Mutational analysis of a nanobody designed against a DnaA C-terminal domain protein

The target was a Flavobacteriaceae protein containing a C-terminal domain of the kind found in the chromosomal replication initiator DnaA. Its binding site combined helical surface with adjoining loops.

Target sequence, possibly a single domain: MKKLIITTISELLGFDGNEIFLKSRKQKYVFARQMSFYYLRNELFWTQIKIGELFDVDHATVIFGIKSFKTRLEIYNEDKIIYLKFKAVLKHGKIDEKELLSAFIIKNKRYLSENLKNYLTAAL

Starting nanobody sequence: QVQLVESGGGLVQAGGSLRLSCAASGISISNFPMAWYRQDPGKQRALVARIYILGNTKYDDSVKGRFTISRDNAKNTVHLQMNSLKPEDTAVYYCNANSRVRRLDYWGQGTQVTVSS

Folding the sequences together gives this model.
Amino acid sequence: MKKLIITTISELLGFDGNEIFLKSRKQKYVFARQMSFYYLRNELFWTQIKIGELFDVDHATVIFGIKSFKTRLEIYNEDKIIYLKFKAVLKHGKIDEKELLSAFIIKNKRYLSENLKNYLTAAL
Amino acid sequence: QVQLVESGGGLVQAGGSLRLSCAASGISISNFPMAWYRQDPGKQRALVARIYILGNTKYDDSVKGRFTISRDNAKNTVHLQMNSLKPEDTAVYYCNANSRVRRLDYWGQGTQVTVSS
């Protein structure tokens, strides 16, 4: 799991993915670390304690990180797109970007404006 | 069947510009780090520029400020804009799609760039 997350972060974001397992407070590493917490919790159903063990942080840090990243997904369209691609790369699947965007739009239909739907479609 | 097909190479005078293009088929480039490499006779291929999935870029120091890598996911193409060309930029240029997560590595046939003094 650790190697897979590191390699996925590197291909997606273009920095050394090992940095998210260090104590760096740089915003790009904090973002990628919290994105990884959110993925492990919401897609793989890991406990916050288990996630904390992987990253060598207490589970309170994990709880805060998950909440912070969830808030980013609710506010920022670009972060939604980043997370969608993170999941796609990490799962190793051949994922049609239009199918993935369509599934995201359907799942989140009540929270999306028409402008946001158009933006997400154009970004693919 | 995956193909990467380079175009836009050729002969140009020093100080000139070229735009290399890489058309991909059989894969969606939106899910790959994409790169341009160069090869000099008798040497290994060397990284010139890379663009990561979300658009962050990396350049060899010798080309910073002169070359720009870009991607067009809708057209499934990657480009290298080469400005202020020098004779030392003369090489065969290759398009590359590589994913370590997916254990995939694809190369084009190469396109010759020749810069005369």

The site included the target's T7 to F15, I82, K85, V89, the region from G93 to E97 and the C-terminus. Numbering runs sequentially along each chain and follows no antibody scheme. All structures and binding effects described here were computed, not measured in a laboratory. Each variant was made from, and compared with, the best design so far, termed the incumbent. Mutated residues always belong to the nanobody.

The first mutation, P33→V, replaced a CDR1 proline resting against target E11. It seemed from the prediction to leave affinity higher, and the variant became the incumbent. Valine still met E11, while nanobody N31 gained contact with target K94, and nanobody S99 and V101 lost their hydrogen bonds to E11. Removing the rigid proline may have let CDR1 settle differently.

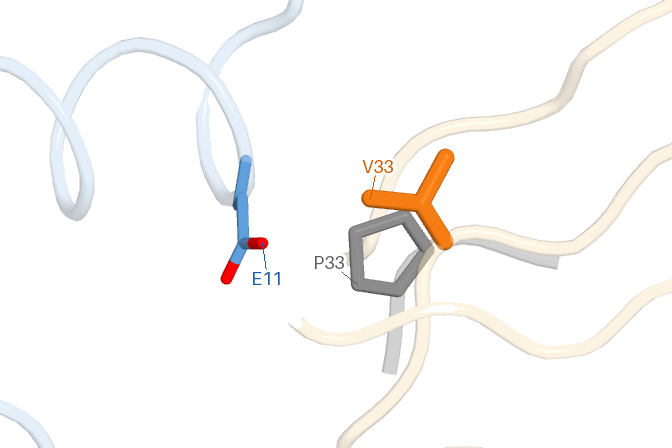
P33→V beside target E11, with the old side chain gray, the new one orange and the target residue blue. Dashes in these pictures mark polar contacts in a single prediction; the text goes by what most predictions agree on, which may be fewer bonds.

The next variant combined V33→P, beside target E11, with N56→G and R100→I. N56 had hydrogen-bonded to the backbone of target L13, and the backbone of R100 to E11. The result was a large predicted loss of affinity. I100 kept its backbone bond and reached target T7, but G56 made no stable contact and N31 left target K94. Undoing the valine probably contributed, although the mutations were not separated.

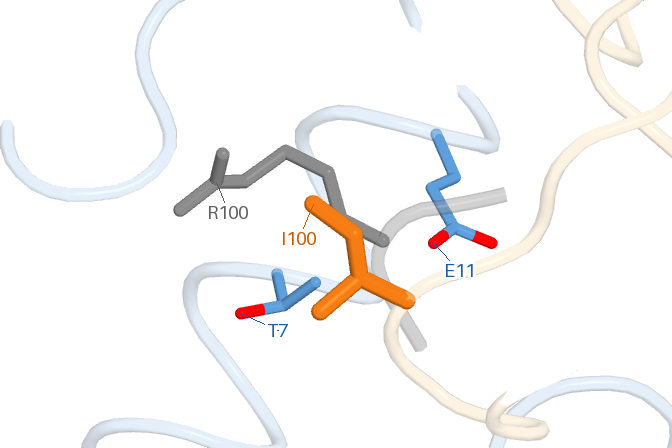
R100→I with target T7 and E11.

L54→F enlarged a CDR2 leucine that lay against target L12, I82 and K85 and shared a backbone hydrogen bond with L12. Given this mutation, the model expected diminished binding. Phenylalanine retained those contacts and added target I81, while N31 again lost K94. The ring may have been too bulky for the neighbouring loops to sit well.

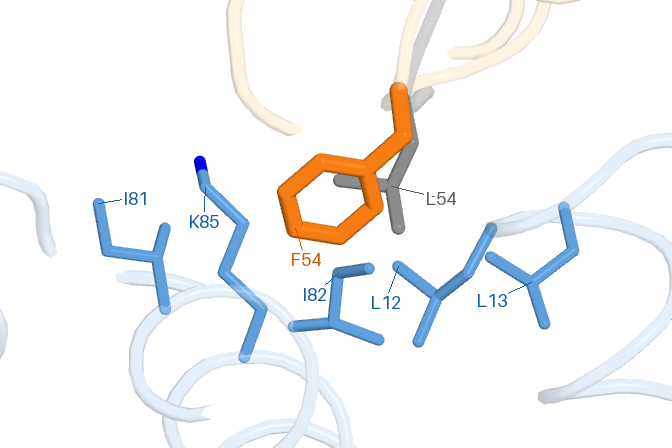
L54→F with target L12, I81, I82 and K85.

S30→L, Y52→K and L54→N together replaced a serine hydrogen-bonded to target E97, a tyrosine lying over target E11 and G14, and the leucine beside target L12, I82 and K85. They appeared to leave modelled affinity far lower. The nanobody could not be placed reliably, so no new contacts could be read. Making two CDR2 contact residues more polar was one plausible cause.

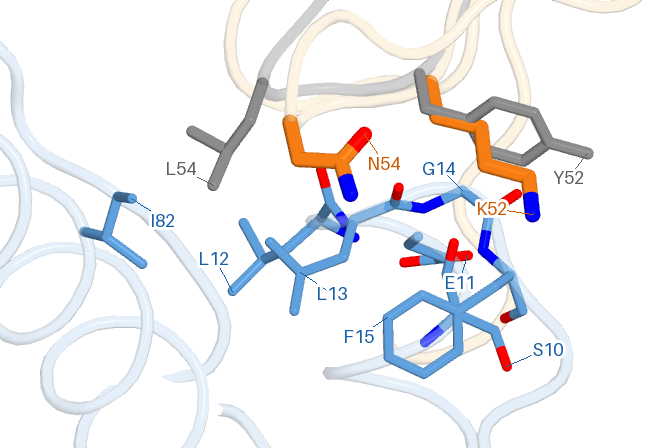
L54→N and Y52→K, laid onto the incumbent's pose, near target E11, L12, G14 and I82.

S30→R and Y52→R altered the same serine and tyrosine, alongside I53→L, at a residue that touched target E11 and L12 and paired with the E11 backbone. This variant brought a steep fall in predicted affinity, again without a dependable binding geometry. The loss of Y52 was a suspect in both cases, but both had also changed S30.

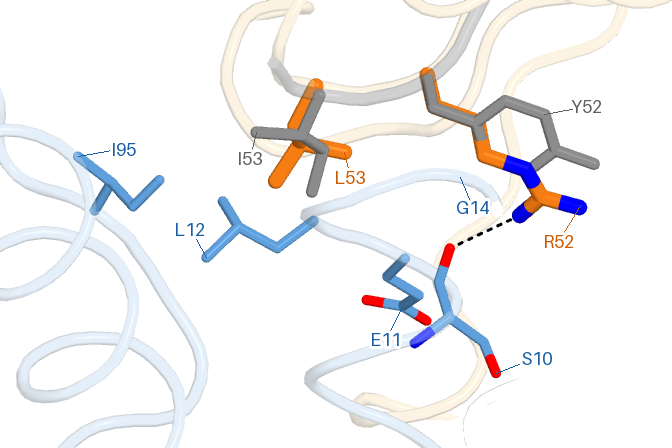
Y52→R and I53→L with target E11, L12, G14 and I95.

I53→L was then combined with L54→A and N56→A. The original residues had hydrogen-bonded along the target backbone from E11 to L13, with L54 also reaching target I82 and K85. With these mutations the model expected improved binding, and all three joined V33 in the new incumbent. The backbone pairing with E11 and L12 persisted, and the L53 backbone gained a hydrogen bond to K85. A54 touched only L12, and A56 merely grazed L13. A smaller residue at position 54 may have made room for the new bond.

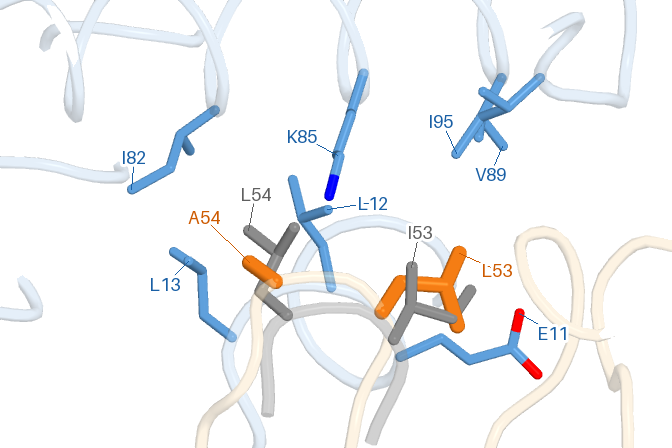
I53→L and L54→A with target E11, L12, I82 and K85.

R102→D reversed the charge of a CDR3 arginine lying against target K94. It seemed to leave computed affinity much lower. Aspartate held no lasting contact, and nanobody V101 lost target V89, although framework N73 gained a hydrogen bond to target E97. An acid might seem a natural partner for lysine, but the reach of the long arginine side chain apparently mattered more.

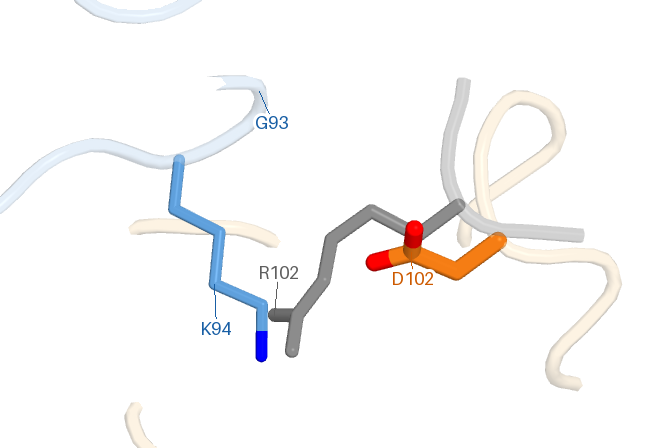
R102→D with target G93 and K94.

S30→K, N31→Q and V101→S spanned two loops. S30 had touched target E97, N31 had met target K94 and I95 and bonded to the I95 backbone, and V101 had rested on target T7 and V89. A large predicted affinity loss followed. K30 formed a salt bridge with E97 and S101 hydrogen-bonded to target E11, while Q31 kept only the bond to I95. The new polar interactions probably could not repay the lost packing.

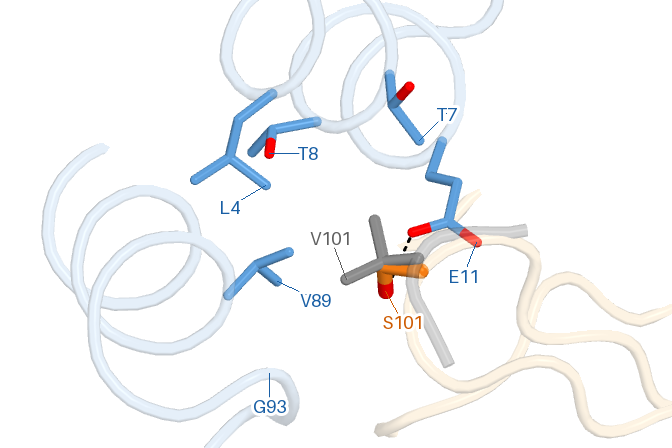
V101→S with target T7, E11 and V89.

N98→P changed a CDR3 asparagine in only marginal contact with target E11. Given proline here, the model expected weaker binding. The new residue had no persistent partner, and the contacts did not explain the result. Proline may have restricted the loop's shape.

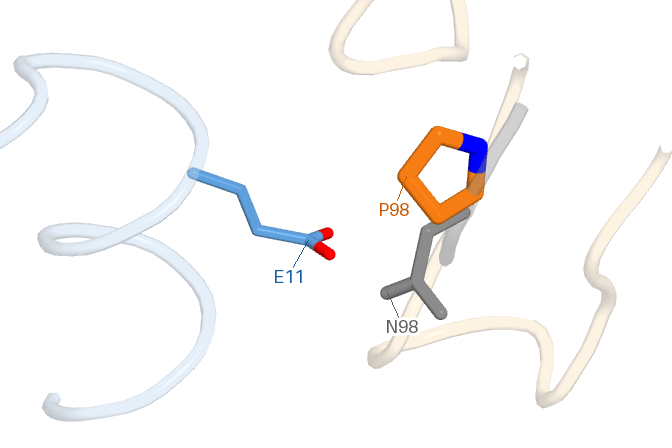
N98→P near target E11.

V101→T exchanged a methyl group for a hydroxyl in the valine touching target T7 and V89. This appeared to leave predicted affinity lower. Threonine kept T7 and hydrogen-bonded to target E11, but lost V89. Because the two side chains are similar in size and shape, the comparison suggested a preference for nonpolar contact here.

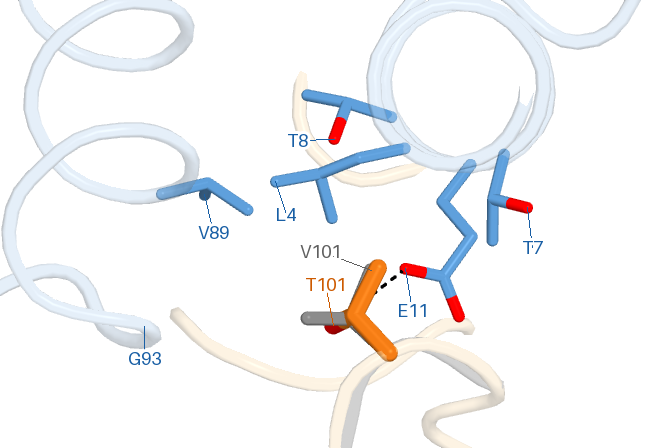
V101→T with target T7, E11 and V89.

S28→R, L53→G and R100→K replaced a serine that brushed target E97, the leucine against target E11 and L12, and an arginine lying along E11. The variant showed a large loss in computed affinity. Positions 53 and 100 kept their backbone hydrogen bonds but lost their packing, and R28 came close to the like-charged target K98. Both reduced packing and repulsion could have contributed.

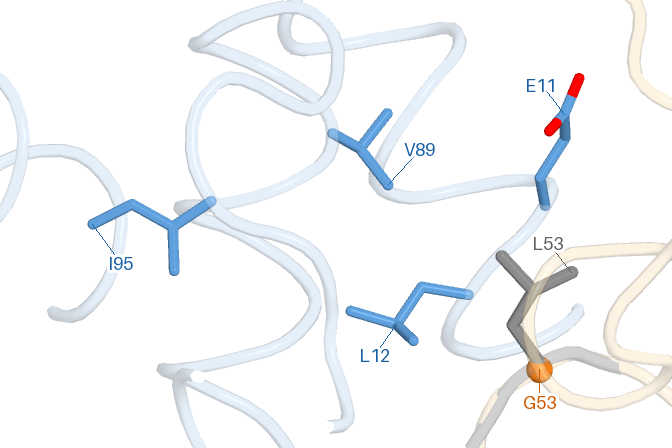
L53→G with target E11, L12, V89 and I95.

N31→D, Y52→V and A54→D changed the residues facing, respectively, target K94 and I95, E11 and G14, and L12. For this combination the model expected greatly diminished binding. No trustworthy arrangement of the complex emerged. Removing the aromatic ring and placing a charge beside the nonpolar L12 were both possible causes.

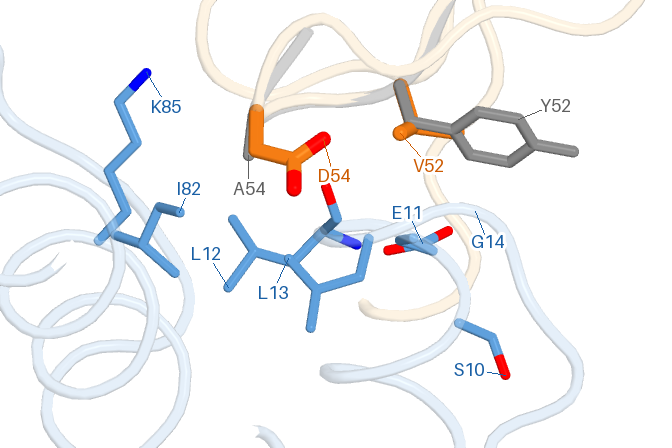
A54→D and Y52→V, laid onto the incumbent's pose, near target E11, L12, G14 and K85.

Y52→E changed only the tyrosine covering target E11 and G14. It seemed to leave modelled affinity far lower, and the nanobody's position became uncertain. Glycine exposes backbone on which a flat ring can rest, whereas glutamate would probably cover it poorly and repel E11. This single mutation supported the suspicion that losing Y52 had harmed the earlier combinations.

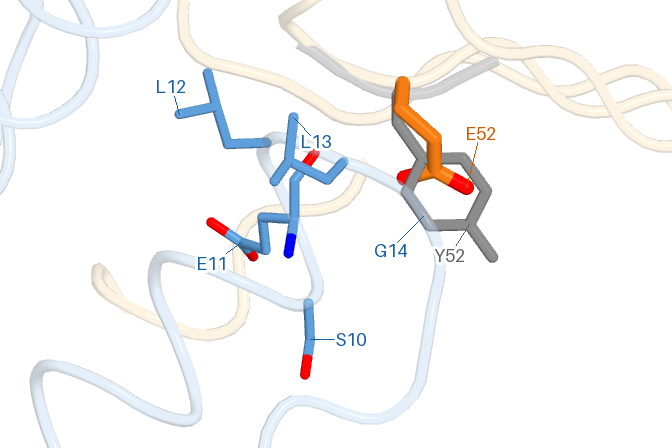
Y52→E with target S10 through G14.

Y52→F, at the same E11 and G14 contact, was accompanied by S99→W and R102→A. S99 had scarcely reached target E11, and R102 had lain against target K94. The outcome was a large drop in predicted affinity. F52 preserved the ring's contacts and W99 met K94, but A102 disengaged and V101 lost target V89. The resemblance to R102→D pointed toward the missing arginine, without isolating it.

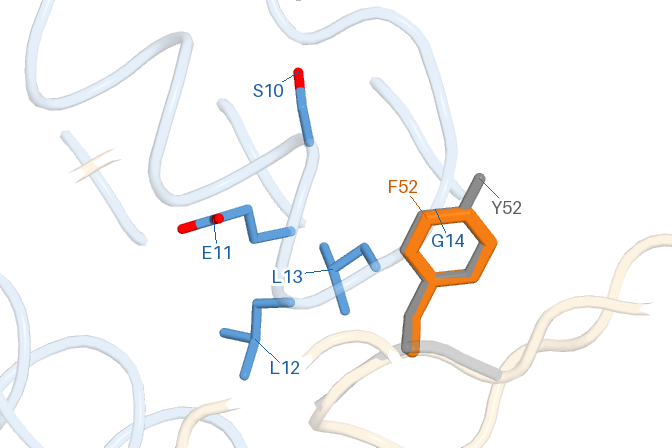
Y52→F with target S10 through G14.

S30→N, Y52→F and L53→R altered the serine at target E97, the same tyrosine, and the leucine against target E11 and L12. Given these mutations, the model expected much weaker binding. R53 retained the leucine's contacts and added salt bridges to E11 and E97, and F52 still covered E11 and G14. However, N30 made only glancing contacts and N31 lost its packing against target I95. Accommodating a charge in partly nonpolar surroundings may have cost more than the salt bridges returned.

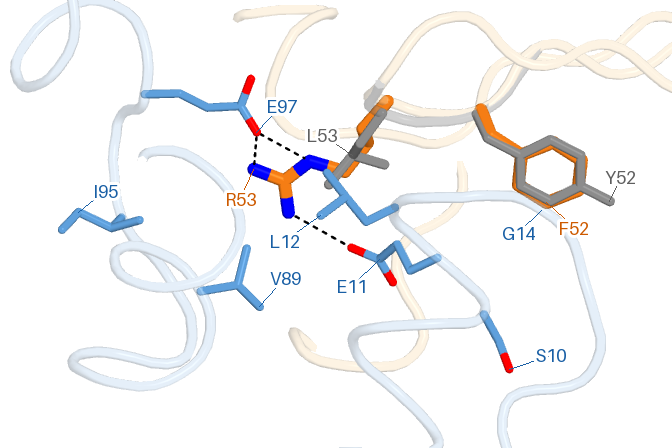
L53→R and Y52→F with target E11, L12, G14 and E97.

A54→L restored the original leucine where alanine touched only target L12. It appeared to leave predicted affinity lower. Leucine regained target I82 and K85, and nanobody R102 reached target G93, but the bond from the L53 backbone to K85 disappeared. This isolated a benefit of alanine in this background and, together with L54→F, suggested that bulk here hindered the seating of CDR2.

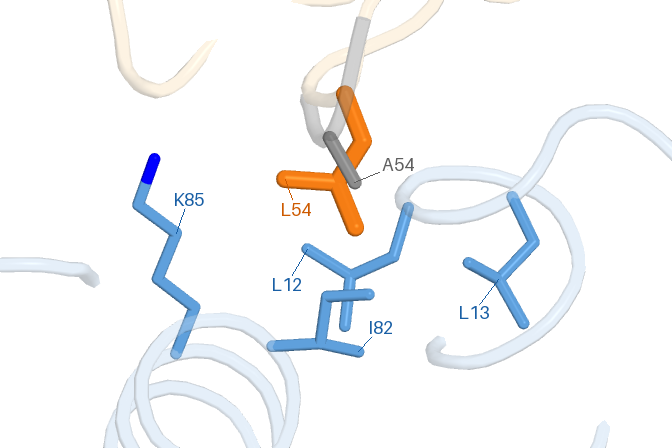
A54→L with target L12, L13, I82 and K85.

The best design overall therefore carried P33→V, I53→L, L54→A and N56→A. It was predicted to bind far better than the starting nanobody, with a confidently modelled interface.

Final nanobody sequence: QVQLVESGGGLVQAGGSLRLSCAASGISISNFVMAWYRQDPGKQRALVARIYLAGATKYDDSVKGRFTISRDNAKNTVHLQMNSLKPEDTAVYYCNANSRVRRLDYWGQGTQVTVSS

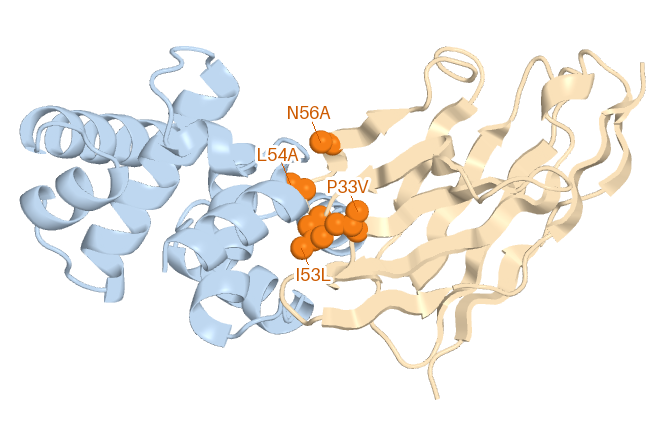
The final complex, with the target pale blue, the nanobody pale orange and the side chains differing from the start as orange spheres.

Taken together, the predictions favored a binder whose CDR2 backbone paired with target E11 and L12, with tyrosine at position 52 over E11 and G14, leucine at 53 and a small alanine at 54. The separate contributions of L53 and A56 remained unresolved. In CDR1 they favored valine over proline at 33, with N31 retained against target K94 and I95 and S30 beside E97. In CDR3 they favored a nonpolar V101 against target T7 and V89 and a long R102 along K94, with R100 retained at E11. Nanobody K58 and N73 bonded to the backbones of target G14 and L124, respectively, but were never varied.

The predictions disfavored acids at 52 and 102, bulk at 54, proline at 98 and a hydroxyl at 101, as well as combinations placing glycine or arginine at 53. Extra hydrogen bonds or salt bridges to target E11 and E97 repeatedly accompanied weaker predicted binding, so preserving backbone pairing and close packing appeared more useful than adding polar partners for those acids.